Mutating a minibinder against a DUF5615 family PIN-like protein

The target is a DUF5615 family PIN-like protein from Trebonia sp.

Target sequence: GAGRVGAAAGAAGPVTGPGGDKPDALLLDEMFSPAIADGLAARGIDCRAVVAEALLRALSDLEIFETALLEGRIIVTNNVPDFESLRGRARDAAGGAIPGLIYTSDFTFPRTKAYVARLVTALADAATGRETARHGGVLWLQPPS

Starting binder: NEEEEEEEIERELEEIEEALKKNPSMKQLKRLHKALLRLARRLRSGSSELIRMIKRLLKAIVRIAEKAEEEEQ

This is the structural model for those sequences.
Amino acid sequence: GAGRVGAAAGAAGPVTGPGGDKPDALLLDEMFSPAIADGLAARGIDCRAVVAEALLRALSDLEIFETALLEGRIIVTNNVPDFESLRGRARDAAGGAIPGLIYTSDFTFPRTKAYVARLVTALADAATGRETARHGGVLWLQPPS
Amino acid sequence: NEEEEEEEIERELEEIEEALKKNPSMKQLKRLHKALLRLARRLRSGSSELIRMIKRLLKAIVRIAEKAEEEEQ
Repeated sequence: GAGRVGAAAGAAGPVTGPGGDKPDALLLDEMFSPAIADGLAARGIDCRAVVAEALLRALSDLEIFETALLEGRIIVTNNVPDFESLRGRARDAAGGAIPGLIYTSDFTFPRTKAYVARLVTALADAATGRETARHGGVLWLQPPS
Repeated sequence: NEEEEEEEIERELEEIEEALKKNPSMKQLKRLHKALLRLARRLRSGSSELIRMIKRLLKAIVRIAEKAEEEEQ
């Protein structure tokens, strides 16, 4: 459920995805290069990156989780154990709204020279698609064809 | 009681808003940012007015922090 989107640094106006909806807003965890956020912003996707902001670098995983929920952002991370633990605890809590999660794997996205370009393409597809992450679900990021 | 909790949250938000007007350091911005997130968690499903204030202050903190980072470069 999209609440009002928080401020997005450097983003162009939103581009419409399939069906005319705004793309999902994203929050990139610390393992992702700011070049990925730049590529997404160039495509009009509202994206914050932990490594790009001193305020976000100061936050725990729980605080990142809470930020994403408050701002209506989907978290992108490869830290499955920590975020699955947070998601499970939040689901068990009364009134347990949770942010959507996109998980990545170095198996499906190896750290080659094409890594940044492949991540940008895949994340842009995920942000504009009809996949379930935007409603507090989990999406495992698929490589582009 | 929910009404008392919301009044307390509102007072704390006003204190954060006042602190942001006083040219806070990056250390103070990080502290205020975390305090704002804790207040958001306490609010749960409260007043839409308080939620709007929280979101406005989050945007303000980010903008102030961006300026502070630019000045360090």

All structures and changes in binding described here are computed, and none has been checked by experiment.

The first variant combines Leu58→His with Glu66→Arg and is expected to help. Both sites lie on the binder's third helix. Leu58 rests against target Leu70; histidine keeps that contact and also hydrogen-bonds to target Glu71, which suits a spot where nonpolar and acidic residues adjoin. The binder's Glu66 has no lasting partner, whereas arginine forms a salt bridge with target Glu53, despite lying near the like charge of target Arg48. Either mutation could account for the gain, and both are carried forward.

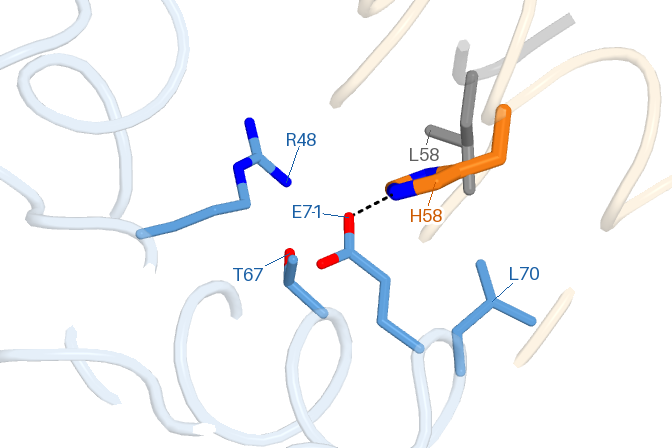
Leu58→His beside target Arg48, Thr67, Leu70 and Glu71, with the old side chain in gray, the new one in orange and target residues in blue. Throughout, dashed lines are the polar contacts of just the one model drawn; the description keeps to bonds found in a majority of the models.

Lys34→Asp, Arg44→Ser and Ile61→Asp together score far below the best design so far, and the binder can no longer be placed reliably. Lys34, on the second helix, hydrogen-bonds to the backbone of target Ala58 and pairs with target Glu63, while Ile61, on the third, leans on target Leu55. The aspartates would set negative charges beside an acid and a leucine, either of which could be costly. Arg44, in a loop, only grazes target Ala94.

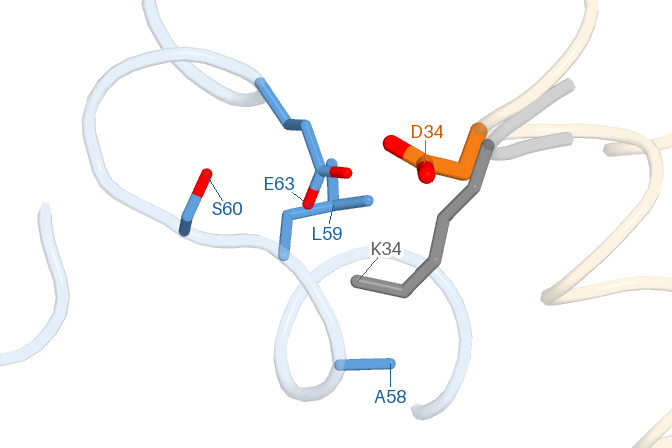
Lys34→Asp, with the variant laid onto the earlier design's pose, near target Ala58, Leu59, Ser60 and Glu63.

His33→Asn with Arg44→Met is predicted to be harmless, though no improvement, and is not kept. On the second helix, His33 touches target Leu55 and Leu59. The smaller asparagine holds only Leu55, and the binder's Lys34 picks up Leu59, perhaps compensating. Met44 finds no regular partner.

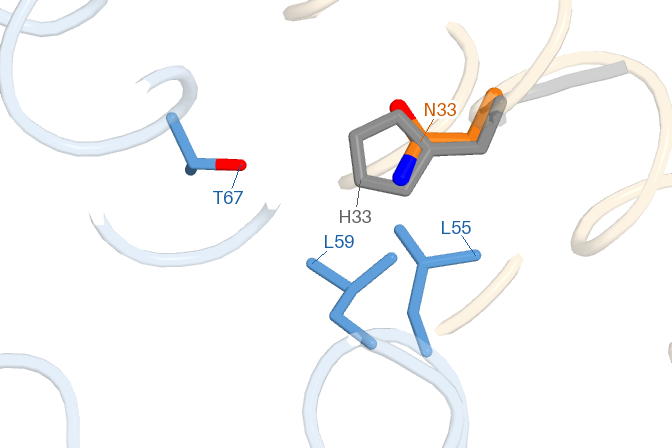
His33→Asn with target Leu55, Leu59 and Thr67.

Pairing His33→Ile with Val62→Lys is expected to hurt. Ile33 likewise keeps target Leu55 and loses Leu59. On the third helix, Val62 lies against target Arg48; lysine there gains a salt bridge to target Glu71 but brings a positive charge close to target Arg48 and Arg73. The binder's Glu69 also loses its salt bridge to target Arg57. Repulsion may outweigh the new pairing, although the isoleucine could contribute too.

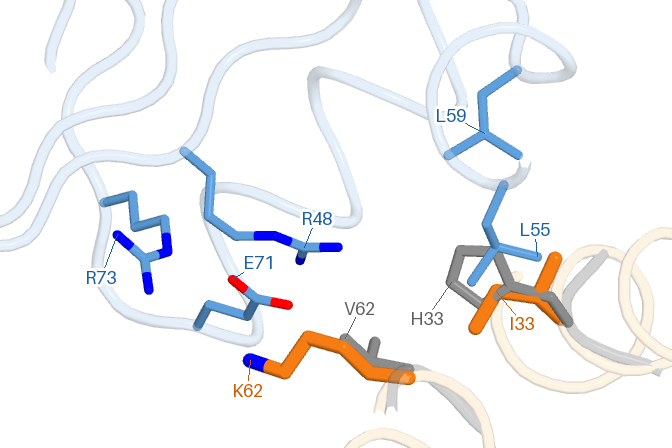
Val62→Lys and His33→Ile, with the old binder laid onto the new pose, among target Arg48, Leu55, Leu59, Glu71 and Arg73.

Next come Arg44→Met and His58→Leu, which score below the best design so far. Met44 again stays clear of the target. The restored leucine touches target Glu71 but cannot hydrogen-bond to it and no longer meets target Leu70, while the binder's Leu37 and Arg41 lose their packing against target Glu66. Since Met44 was tolerated earlier, losing the histidine is the likelier cause, though it is not tested alone.

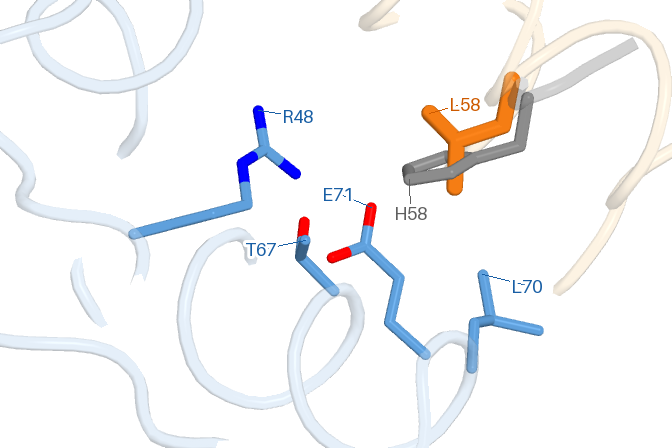
His58→Leu with target Arg48, Thr67, Leu70 and Glu71.

The combination of Arg44→Met, Val62→Ala and Ala65→Gly is predicted to be harmful. Met44 adds no contact, and the other two mutations trim the face of the third helix: Ala62 only brushes target Arg48, and Gly65 scarcely reaches target Leu55, which Ala65 sat against. The binder's Met26, Leu29 and Lys30 now meet that leucine, but its Arg66 loses the salt bridge to target Glu53. Thinner packing and the lost bridge plausibly explain the drop.

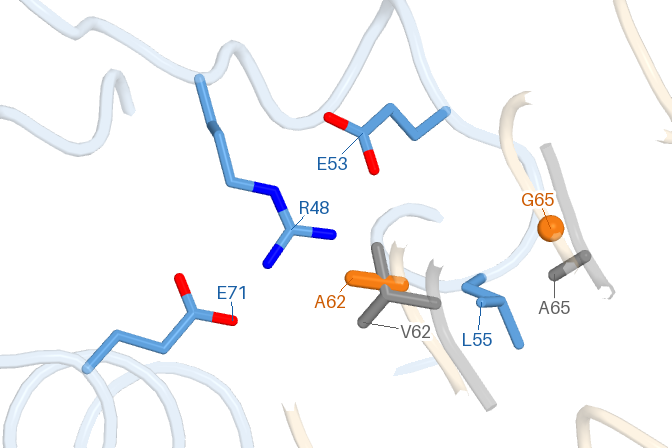
Val62→Ala and Ala65→Gly with target Arg48, Glu53, Leu55 and Glu71.

Leu37→Thr, Val62→Gln and Glu69→His are expected to hurt badly, and they leave no trustworthy model of the complex. In the best design so far, Leu37 on the second helix lies along target Glu63 and Glu66, and Val62 meets target Arg48. Glu69, on the third helix, hydrogen-bonds to the backbone of target Ala54 and pairs with target Arg57. Histidine gives up that negative charge, threonine offers less nonpolar surface than leucine, and glutamine is longer and more polar than valine. Any of these could matter.

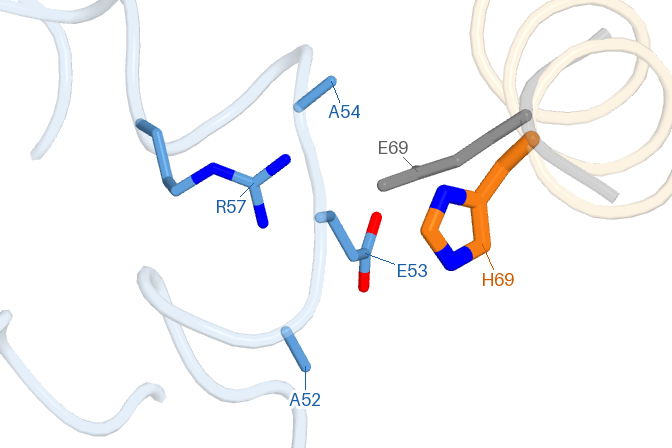
Glu69→His, with the variant laid onto the earlier design's pose, near target Ala52, Glu53, Ala54 and Arg57.

A variant with His33→Asn, Ala40→Phe and Val62→Thr scores above the best design so far. Ala40, on the second helix, makes no persistent contact, but phenylalanine reaches target Leu69 and Leu70, a nonpolar patch well suited to an aromatic ring. Asn33 keeps target Leu55 and gives up Leu59. Thr62 retains valine's branched shape while only skimming target Arg48, Glu53 and Leu55. The new packing by the ring is an appealing explanation, but no variant isolates it. All three mutations are carried forward.

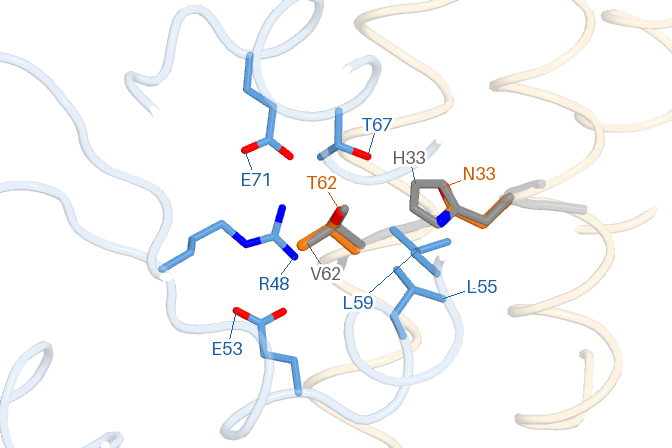
His33→Asn and Val62→Thr with target Arg48, Glu53, Leu55, Leu59, Thr67 and Glu71.

On this new background, Asn33→Phe, Arg44→Met and Ile61→Val are predicted to be harmful. Phe33 spreads across target Leu55, Leu56 and Leu59, where asparagine touches only Leu55. Val61 keeps isoleucine's contact with Leu55, and position 44 remains uninvolved. However, the binder's Leu37 loses target Leu59 and its Lys34 loses packing against target Ala58. The ring may displace its neighbours, so covering more hydrophobic surface need not pay.

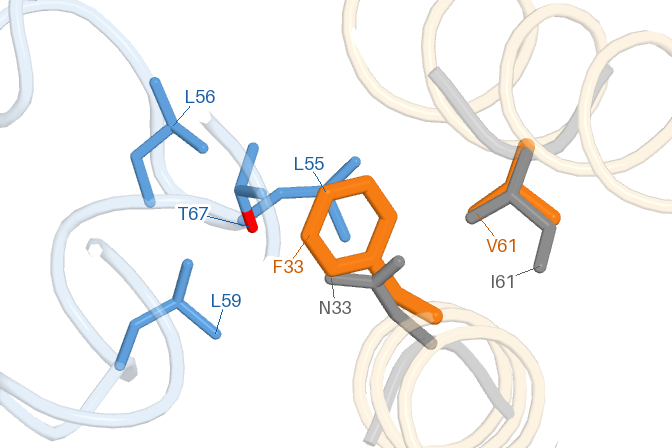
Asn33→Phe and Ile61→Val with target Leu55, Leu56, Leu59 and Thr67.

Asn33→Ser together with Lys34→Leu also scores below the best design so far. Serine still touches target Leu55. Leucine lies against target Glu63 but can make neither lysine's salt bridge to it nor the hydrogen bond to the backbone of target Ala58. The binder's Lys30 and Leu37 also slip off target Ala58 and Leu59, respectively. The missing polar bonds are a reasonable explanation, though the serine may share the cost.

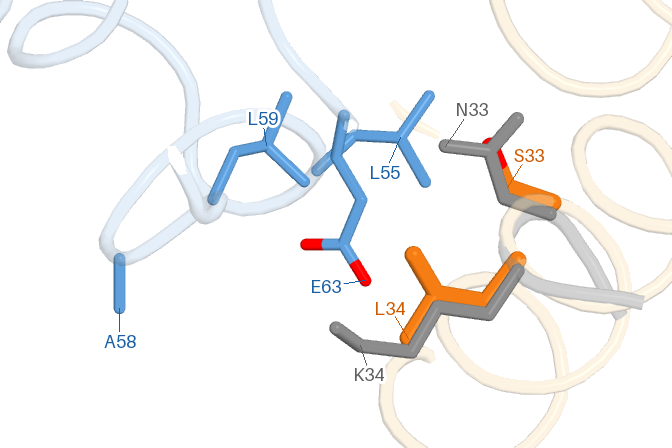
Lys34→Leu and Asn33→Ser with target Leu55, Ala58, Leu59 and Glu63.

Arg52→Gln and Ala65→Gly leave the prediction essentially unchanged and are not adopted. Position 52, on the third helix, engages the target with neither side chain. Glycine loosens the contact with target Leu55, which exchanges the binder's Asn33 and Ile61 for Met26 and Lys30 as partners. That exchange may offset the missing methyl group.

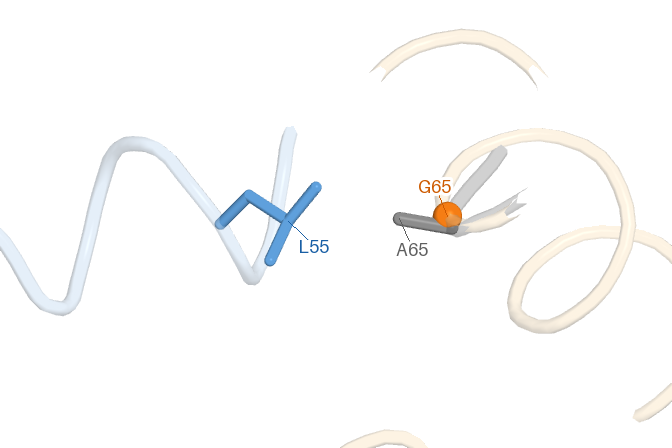
Ala65→Gly beside target Leu55.

With Asn23→Gly, Ile61→Val and Glu71→Ala, the binder scores about level with the best design so far, which stays in place. Its loop position 23 and third-helix position 71 have no stable contacts before or after. Valine still reaches target Leu55, so a slightly shorter hydrophobic side chain seems sufficient.

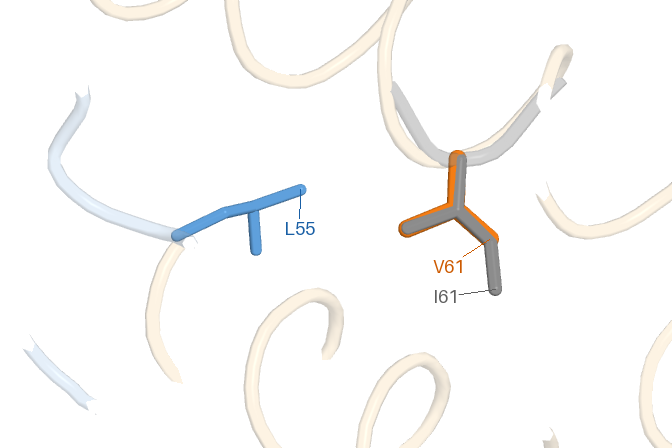
Ile61→Val beside target Leu55.

Arg44→Met, Met53→Lys and Lys59→Ala are expected neither to help nor to hurt, and are dropped. Positions 53 and 59 on the third helix stay out of the interface, and Met44 merely grazes target Ala93, which arginine does not engage. The binder's Arg41 gains a contact with target Leu62, without evident benefit.

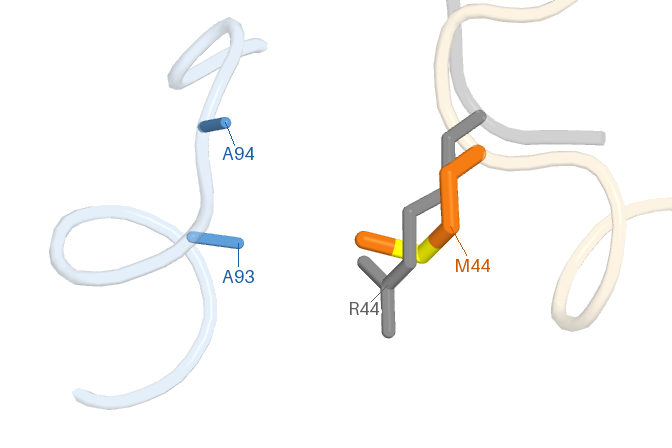
Arg44→Met near target Ala93 and Ala94.

Ile16→Val, in the first helix, and Ser47→Pro, in a loop, are predicted to be harmless but bring no gain. Neither site holds onto the target in either form, and the only new contact is between the binder's Lys34 and target Leu59. The pair is not kept.

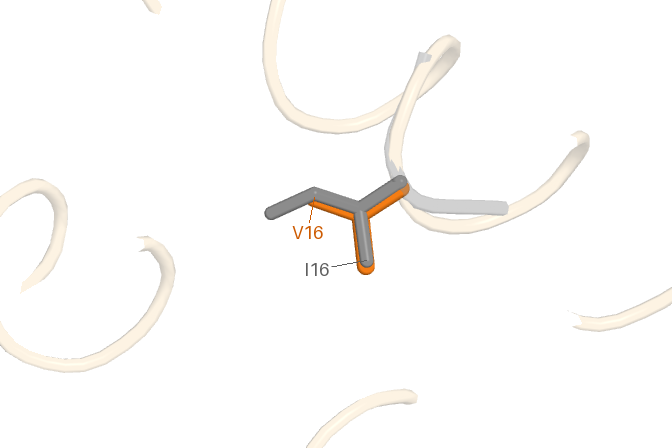
Ile16→Val, with no target residue close enough to be drawn.

Asn23→Gly and Ile61→Val, now without the mutation at position 71, again score on a par with the best design so far and are set aside. Gly23 remains outside the interface, and Val61 takes over isoleucine's contact with target Leu55. As before, the binder's Lys34 adds packing against target Leu59 and Glu63 to no apparent advantage.

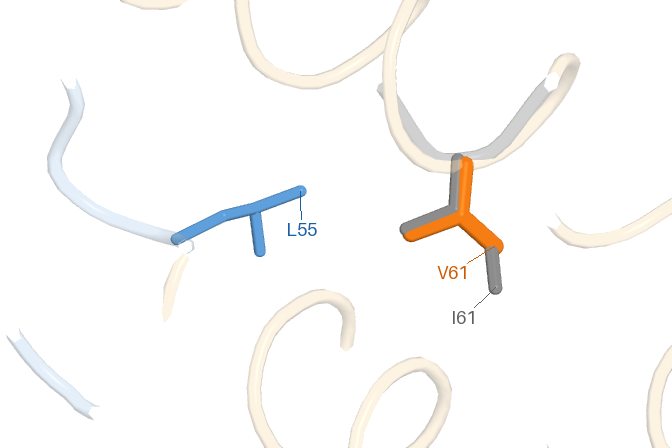
Ile61→Val next to target Leu55.

The set Glu6→Tyr, Ala65→Gly and Glu71→Ala is predicted to be neutral and is not retained. Neither position 6, on the first helix, nor position 71 engages the target, whichever residue it carries. Gly65 again has little hold on target Leu55, which shifts from the binder's Asn33 and Ile61 to its Met26 and Lys30.

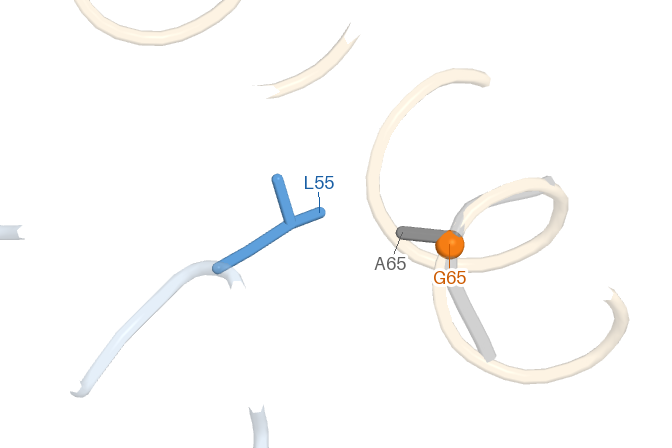
Ala65→Gly next to target Leu55.

Glu14→Asp with Ala65→Gly makes no appreciable difference to the prediction either, so the best design so far stands. The first-helix acid is out of contact at either length, and the same exchange of partners occurs around target Leu55. Glycine's repeated tolerance suggests that it was not by itself responsible for the earlier drop alongside Val62→Ala, although the background differed.

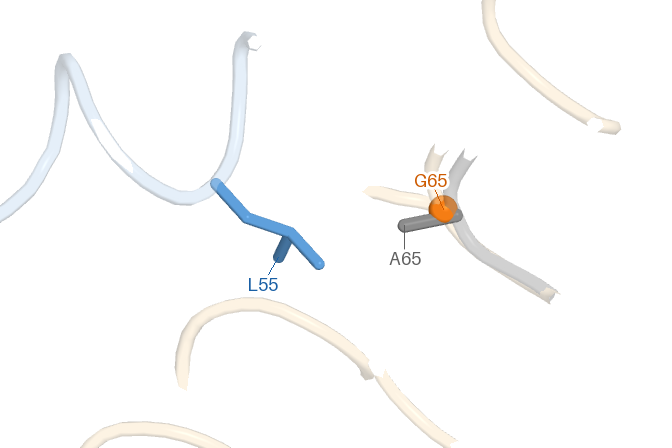
Ala65→Gly with target Leu55.

Lys34→Phe, Leu37→Pro and Phe40→Leu, all on the second helix, are predicted to be very harmful. Phe34 touches target Glu63 but forfeits lysine's salt bridge and its hydrogen bond to target Ala58. Pro37 meets target Glu66 and Leu70 while losing leucine's contacts with Leu59 and Glu63, and proline may also distort the helix. Leu40 only brushes target Leu70, where phenylalanine covers both Leu69 and Leu70. These losses cannot be weighed separately, and none of the mutations is kept.

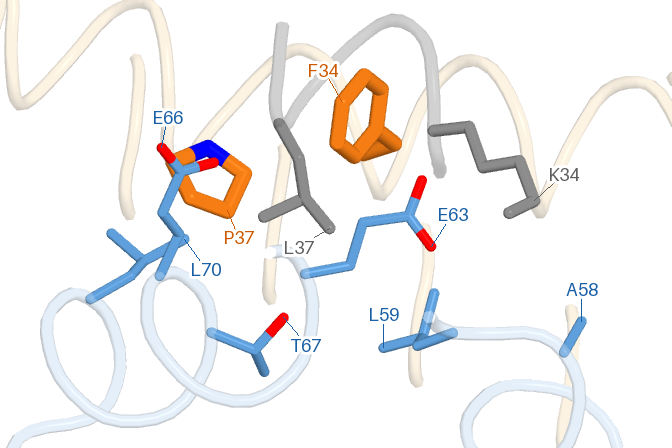
Leu37→Pro and Lys34→Phe with target Ala58, Leu59, Glu63, Glu66, Thr67 and Leu70.

The best design overall is the eighth variant, carrying His33→Asn, Ala40→Phe, Leu58→His, Val62→Thr and Glu66→Arg. It scores far above the starting binder, and its interface is modelled with confidence.

Final binder: NEEEEEEEIERELEEIEEALKKNPSMKQLKRLNKALLRLFRRLRSGSSELIRMIKRLHKAITRIARKAEEEEQ

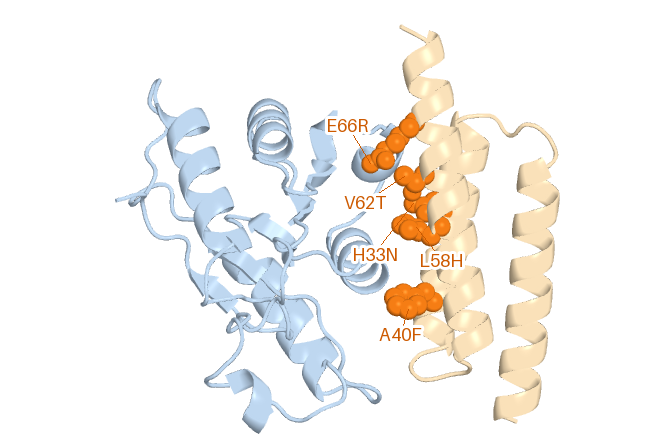
The whole final complex, with the target in pale blue, the binder in pale orange and the side chains that differ from the start as orange spheres.

For this target, the predictions favor a binder whose second and third helices cover exposed leucines and meet the surrounding charges with complementary side chains. The nonpolar contacts come from binder Leu37 against target Leu59, Phe40 against target Leu69 and Leu70, and isoleucine or valine at 61 against target Leu55, with alanine or glycine tolerated nearby at 65. Among polar contacts, the favored design pairs binder Lys34 with target Glu63 and the Ala58 backbone, binder Arg41 with target Glu66, and binder His58 with target Glu71. Its Arg66 pairs with target Glu53, and its Glu69 with target Arg57 and the Ala54 backbone. Position 33 fares best with asparagine or histidine, and position 62 with a compact, branched residue, threonine or valine.

Because the mutations came in groups, these preferences are inferences. The predictions argue against removing the positive charge at 34 or the acid at 69, putting an acid at 61 or a lysine at 62 near the target's arginines, crowding 33 with a large hydrophobic ring, or placing proline or threonine at 37. The changes tried in the first helix and the loops offer no predicted gain.